Target, a ribosomal subunit interface protein from Sneathia: MNVIVSGQHLKLTDALREYAIMKCKKVLKYCNNITEVKVMLSVEKTKSEGAVHHASATIYVAGKTINVECKDKSLYSAIDAMLDIMVRQVTKYKEIKNKK

Starting binder, a nanobody: QVQLQESGGGLVQAGGSLRLSCAASGNTFNILMMGWYRQAPGKERELVAGILSNGKTFYADSVKGRFTISRDNAKNTVYLQMNSLKPEDTAVYYCAVDAIVDDDDYYLEEYWGQGTQVTVSS

The two are predicted to dock like this:
């Protein structure tokens, strides 16, 4: 499985990049036919709420894609929330596929 | 700006323990992550362990169960307790920090210590 991490309006540090990779690789234990995960991290400054931290992923599995997006108070927290959503989505995908 | 000073490295027999310390000074209010990397001769630098500002910890698989990262917020100091040391743990250990340096653009910088040598003999 290949994990690609990109930043938008954000300089990726080594620690942030490695954190995202480590978290995304855990998804393999729930669905072993994932070929690639593309992660996008960004921060948006708003007039009313300050900085909004985004983490999104596109999961490529058996020629299909699963898209995940979340926001949180920090980039590390957003990556954690992203992983939780990824696990739920790949588990649902596998359950549907296995029933038919 | 953040300055990092590591200490606690040295020579130890296999199976032994060491405790590394990294003290952060300067503008420490916007630190998001403090952690440890290591680099053995001829190898790439690798992440060992990290602790987030909310207290959550994470570890490389190679050290999980043997190493423990912790933080003393009053001293802005992070510790790495290294137990059950193996010769393959021999490396220069670097402290590293991610901090926010520009509130307007949310600009992250990483800061590095000078490194401390850990040598594990068989």
């Amino acid at each position: 499985m290949n994990v690609i991490v990109s930043g938008q309006h954000l300089k990726l540090t080594d620690a942030l990049r490695e954190y995202a990779i480590m978290k995304c690789k855990k998804v393999l234990k729930y669905c072993n036919n994932i070929t690639e995960v593309k992660v996008m991290l960004s921060v948006e400054k708003t007039k009313s709420e300050g900085a909004v931290h985004h983490a999104s992923a596109t999961i490529y599995v058996a020629g299909k894609t699963i898209n995940v997006e979340c926001k949180d108070k920090s980039l590390y927290s957003a990556i954690d929330a992203m992983l939780d959503i990824m696990v739920r989505q790949v588990t649902k995908y596998k359950e549907i596929k296995n029933k038919k | 700006q953040v300055q990092l000073q590591e200490s606690g490295g040295g020579l130890v027999q296999a199976g032994g323990s060491l405790r590394l310390s990294c003290a952060a000074s300067g503008n420490t209010f916007n630190i998001l992550m403090m952690g440890w990397y290591r680099q053995a001769p001829g190898k790439e630098r690798e992440l060992v362990a990290g602790i987030l500002s909310n207290g959550k910890t994470f570890y490389a698989d190679s050290v999980k169960g043997r190493f423990t990262i912790s933080r003393d917020n009053a001293k802005n100091t992070v510790y790495l307790q290294m137990n059950s040391l193996k010769p393959e743990d021999t490396a220069v250990y670097y402290c590293a920090v991610d901090a926010i340096v520009d509130d307007d653009d949310y600009y992250l910088e990483e800061y590095w210590g000078q490194g401390t040598q850990v040598t594990v003999s068989s």

The site spans helical target residues, including A15, Y19, K23 and Y76, a loop carrying L10 and T13, and strand residues such as K45. Numbering runs sequentially along each chain, not by an antibody scheme. All structures and binding effects here are computed predictions, not laboratory measurements.

Each candidate is compared with the parent sequence, the best design so far. Substitutions are always in the binder.

## Candidate 1

Binder L52, in CDR2, packs against target Y19 and Y76, while E109, in CDR3, grazes target T13. What follows from L to Y at position 52 with E to N at position 109?

Result: The candidate ranks far worse and has no reliable pose. Tyrosine may crowd the target's rings, but the two substitutions cannot be separated.

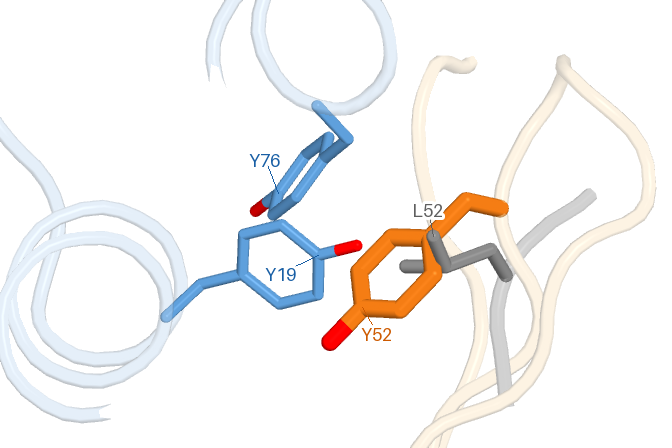
L to Y at position 52 beside target Y19 and Y76, with the old side chain gray, the new one orange and target residues blue. Only one of the repeated predictions is pictured each time, with dashes for its possible hydrogen bonds; the description keeps to bonds found in a majority of the models.

## Candidate 2

What does G in place of L at position 52 do to the contact with target Y19 and Y76?

Result: Binding is predicted to weaken sharply, and the docking becomes uncertain. Glycine has no side chain, so the hydrophobic packing is presumably lost.

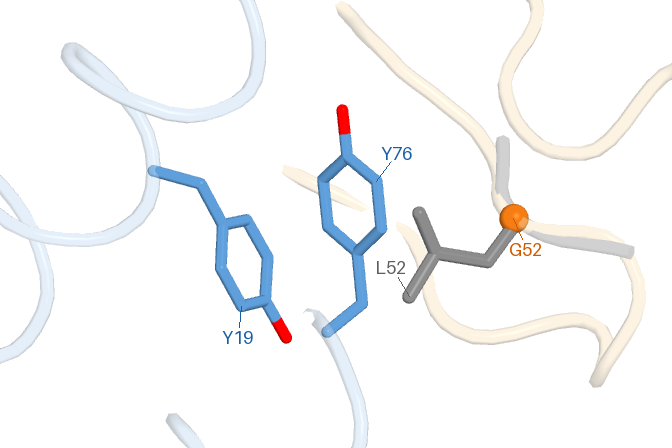
L to G at position 52, laid onto the parent's pose, with target Y19 and Y76.

## Candidate 3

How does L to K at position 52 fare against the same two tyrosines?

Result: The modelled interface deteriorates greatly, leaving no dependable pose. A charged, flexible side chain probably suits this aromatic patch poorly.

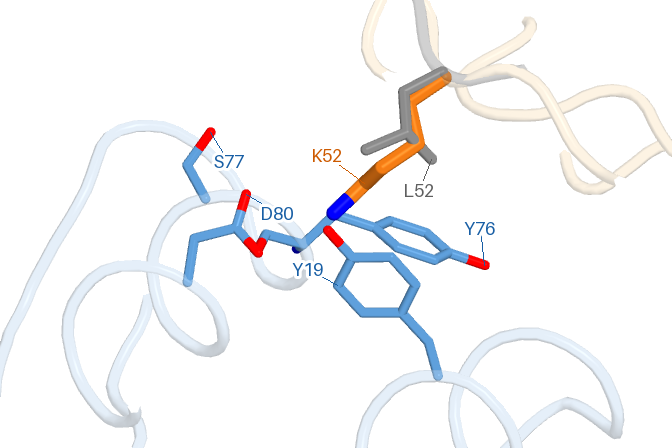
L to K at position 52, laid onto the parent's pose, with target Y19, Y76, S77 and D80.

## Candidate 4

Binder D98, in CDR3, hydrogen-bonds to target T13 and Y76 and packs on T13. What about D to S at position 98?

Result: It ranks worse, with an uncertain pose. Serine can form hydrogen bonds, but may be too short to bridge these hydroxyls as the carboxylate does.

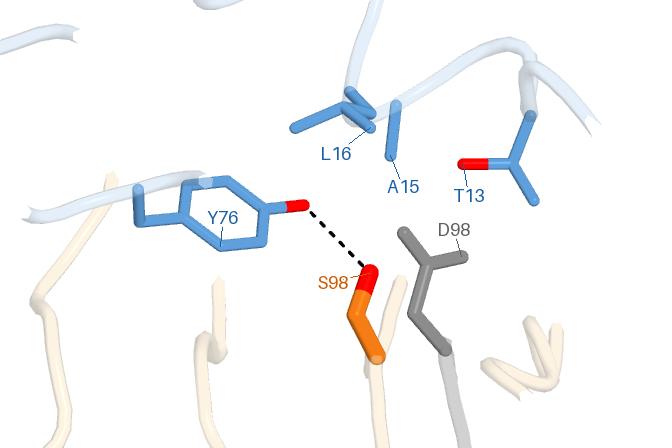
D to S at position 98, with target T13, A15, L16 and Y76.

## Candidate 5

How does D to V at position 98 affect that link to target T13 and Y76?

Result: A much weaker binder is expected, and no pose is trustworthy. Valine's side chain cannot hydrogen-bond, which may explain why it fares worse than serine.

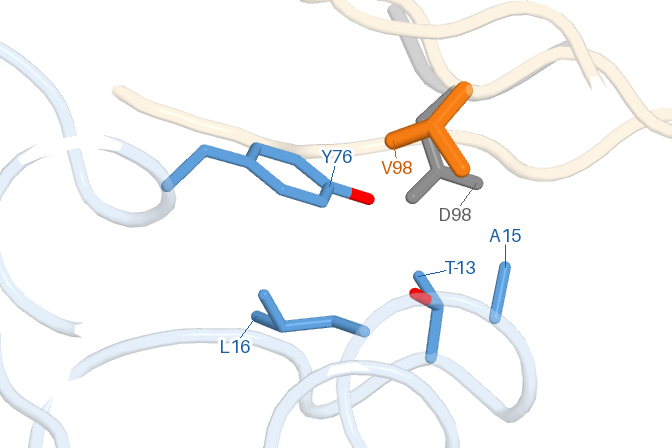
D to V at position 98, with target T13, A15, L16 and Y76.

## Candidate 6

Binder L52 lies against target Y19 and Y76, and D104, in CDR3, forms a salt bridge with target K45. What comes of L to W at position 52 plus D to E at position 104?

Result: The pair ranks far worse, without a settled pose. Glutamate keeps the charge, so tryptophan's bulk is the likelier cause, though neither is tested alone.

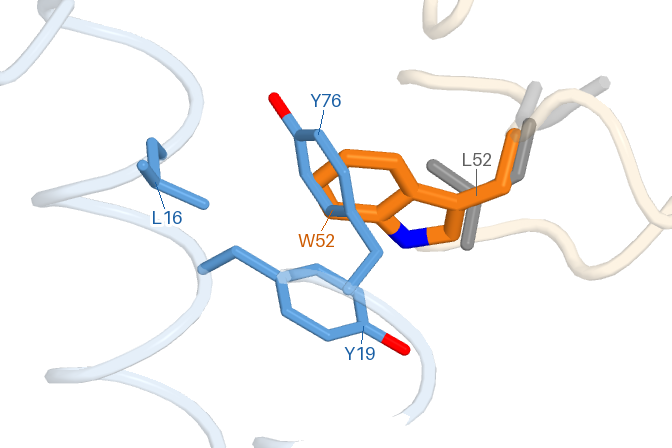
L to W at position 52, laid onto the parent's pose, with target L16, Y19 and Y76.

## Candidate 7

Binder D104 pairs with target K45. What is the effect of D to S at position 104?

Result: The modelled interface improves, and this becomes the parent sequence. S104 only brushes K45, so the salt bridge appears dispensable. The contacts do not explain the gain.

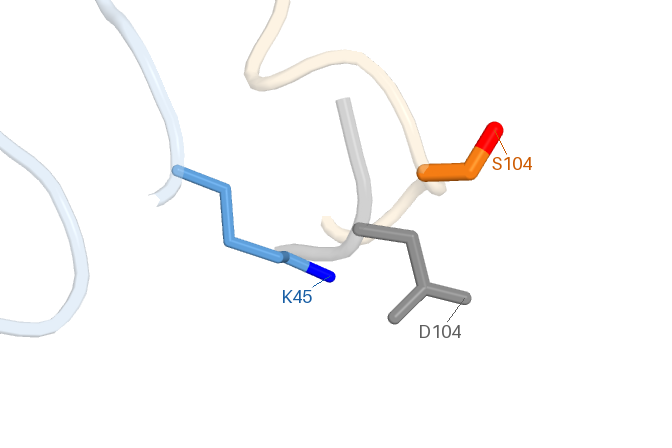
D to S at position 104, with target K45.

## Candidate 8

In the new parent, binder L52 packs on target Y76. How does L to S at position 52 compare?

Result: It is expected to hurt badly, and the binder finds no convincing placement. A small polar group probably cannot replace leucine's nonpolar surface.

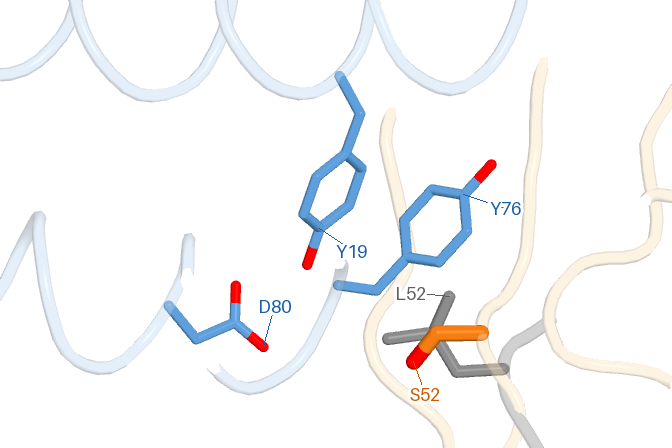
L to S at position 52, with target Y19, Y76 and D80.

## Candidate 9

Binder E110, in CDR3, packs on target T13 and D14 and hydrogen-bonds to the D14 backbone, close to that residue's like charge. What does E to P at position 110 do?

Result: The ranking is essentially unchanged, so the parent stays. P110 retains the T13 contact, and binder L32 gains contact with target H53 and L75. Losing the hydrogen bond may be offset by this packing and by reduced repulsion.

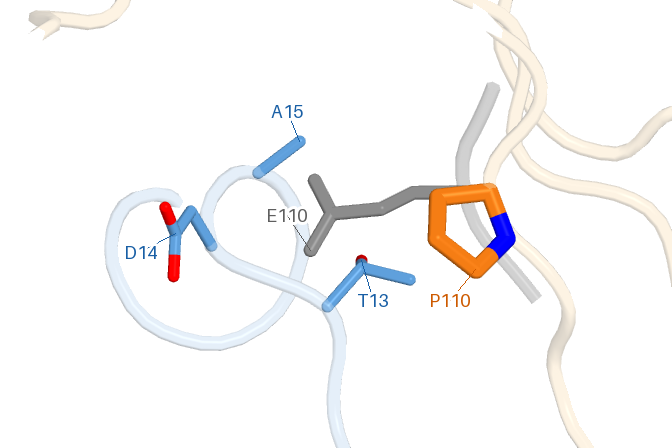
E to P at position 110, with target T13, D14 and A15.

## Candidate 10

Binder L108, in CDR3, rests on target T13. What happens with L to V at position 108?

Result: This candidate ranks far worse and lacks a reliable pose. Valine is also hydrophobic, so leucine's reach or shape probably matters.

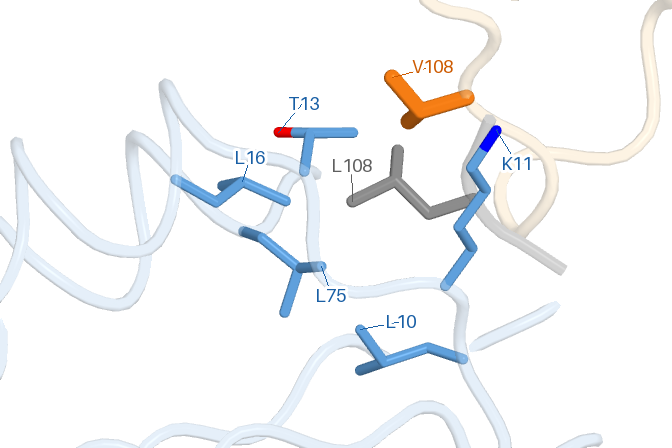
L to V at position 108, with target L10, K11, T13, L16 and L75.

## Candidate 11

Binder D98 still hydrogen-bonds to target T13 and Y76. How does D to V at position 98 fare with S104 present?

Result: Again binding is predicted to weaken greatly, with the pose in doubt. Those hydrogen bonds seem important in either background.

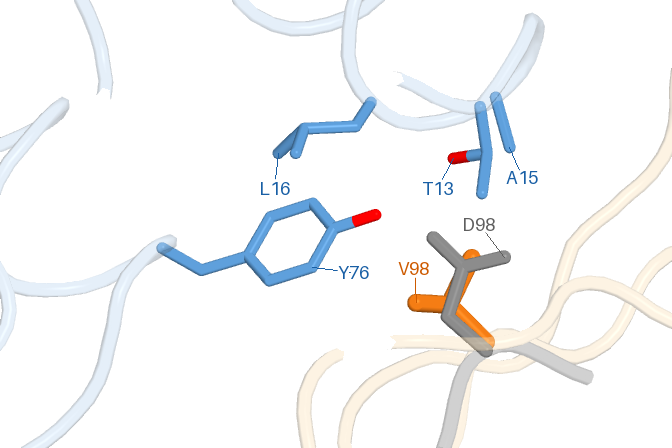
D to V at position 98, with target T13, A15, L16 and Y76.

## Candidate 12

Binder S104 skims target K45, and L108 packs on target T13. What about S to D at position 104 together with L to Q at position 108?

Result: The candidate ranks worse, and its placement is unclear. Undoing the earlier gain at 104 and making 108 polar could each contribute.

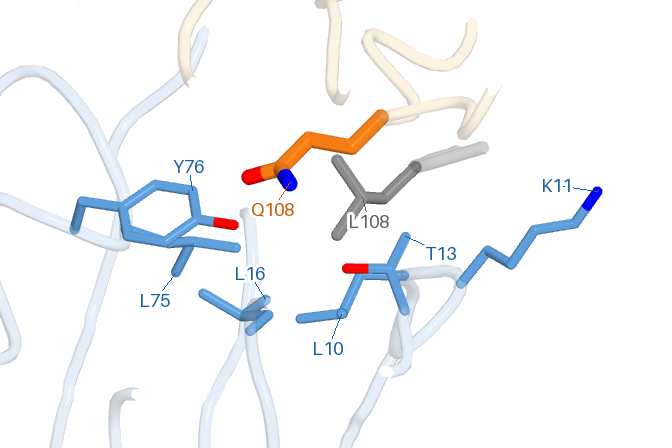
L to Q at position 108, with target L10, K11, T13, L16, L75 and Y76.

## Candidate 13

What does L to D at position 108 do on its own, where leucine meets target T13?

Result: The modelled interface deteriorates severely, with no credible pose. Aspartate is shorter and charged, likely a poor match for the nearby target leucines.

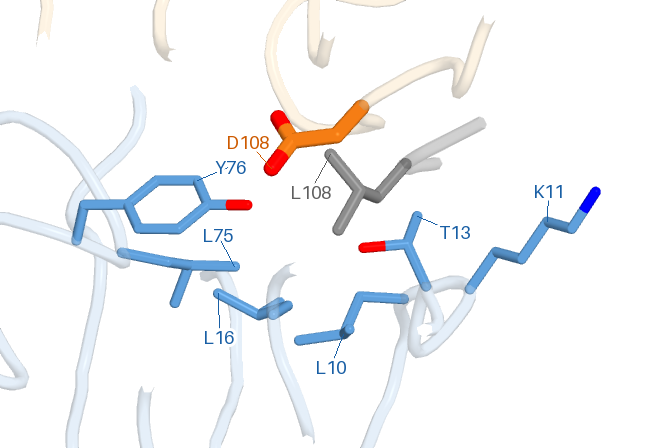
L to D at position 108, with target L10, K11, T13, L16, L75 and Y76.

## Candidate 14

Binder F58, in CDR2, packs against target Y19 and M22. How does F to N at position 58 compare?

Result: It is expected to be a much stronger binder and becomes the parent sequence. N58 hydrogen-bonds to target Y19 and K23 while still packing on Y19.

The framework contacts change too. Binder Y37 trades target D14 for E18, binder R45 forms a salt bridge with E18, and binder L47 meets Y19. Binder K64 no longer sits near the like charge of target K26. A smaller, polar residue may both satisfy Y19 and K23 and let the framework settle against the helix.

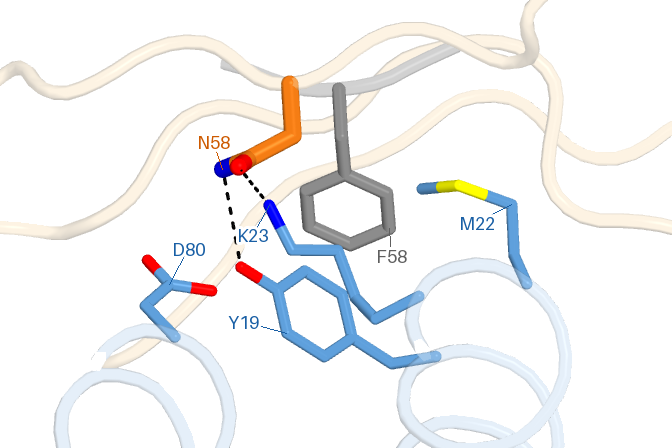
F to N at position 58, with target Y19, M22, K23 and D80.

## Candidate 15

Binder Y106, in CDR3, now packs on target V43 and A51. What follows from Y to D at position 106?

Result: It ranks far worse. D106 makes no lasting contact and the pose shifts, costing binder D61 its packing on target K29 and binder D98 its packing on target A15. The aromatic ring probably helps anchor the loop.

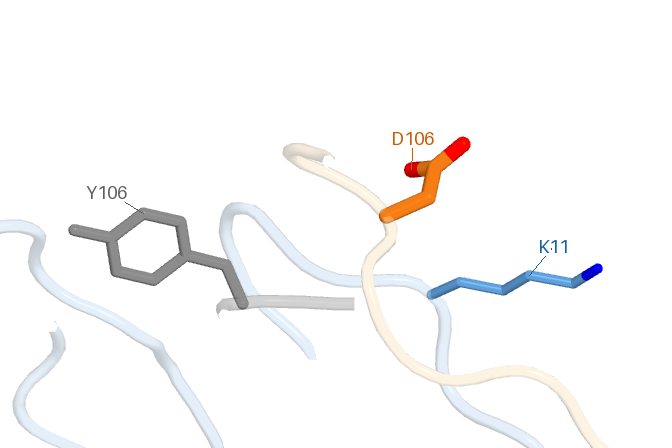
Y to D at position 106, with the parent laid onto the new pose and target K11 drawn.

## Candidate 16

Binder L32, in CDR1, packs on target Y76, while N58 packs on target Y19 and hydrogen-bonds to Y19 and K23. What about L to Q at position 32 with N to S at position 58?

Result: The pair is predicted to strengthen binding and is kept. Q32 still touches Y76, and S58 keeps the hydrogen bonds without packing on Y19. Binder L108 gains contact with target L75. Neither substitution can be credited alone.

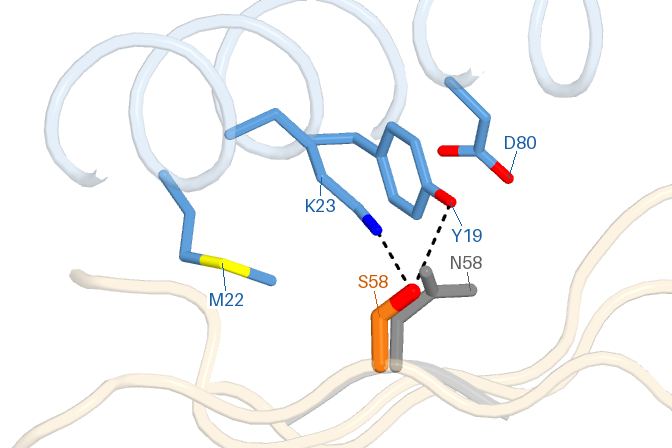
N to S at position 58, with target Y19, M22, K23 and D80.

## What the predictions favor

The best design carries Q32, S58 and S104. It ranks far better than the start and has a confidently modelled interface.

Final sequence: QVQLQESGGGLVQAGGSLRLSCAASGNTFNIQMMGWYRQAPGKERELVAGILSNGKTSYADSVKGRFTISRDNAKNTVYLQMNSLKPEDTAVYYCAVDAIVDDSDYYLEEYWGQGTQVTVSS

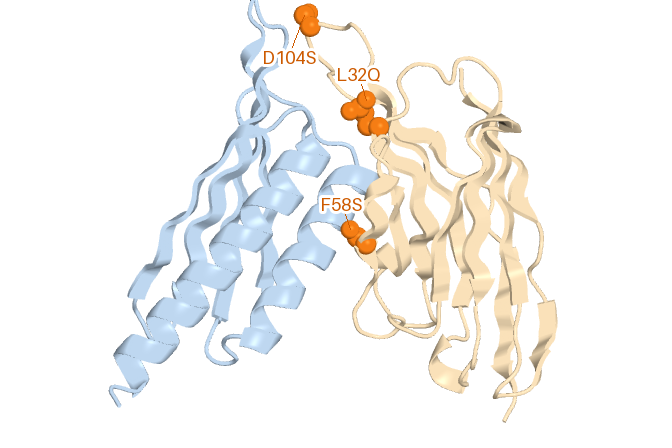
The final complex, with the target pale blue, the binder pale orange and side chains that differ from the start as orange spheres.

The predictions favor leucine at binder position 52 against target Y19 and Y76, and aspartate at 98 to hydrogen-bond with T13 and Y76. They also favor leucine at 108, which ends up against target L16 and L75, and tyrosine at 106, which ends up at target K11. Position 58 suits a small polar residue that hydrogen-bonds to Y19 and K23.

Though never substituted, binder framework residues support this face in the model: Y37 meets target A15 and E18, R45 pairs with D14 and E18, and D61 pairs with K26 and K29. Position 104 does better with serine than with aspartate, and 110 tolerates proline.

The models argue against shrinking or charging positions 52 and 108, placing serine or valine at 98, using aspartate at 106, or keeping phenylalanine at 58. Large aromatics at 52 also look unfavorable, though they appear only alongside other substitutions.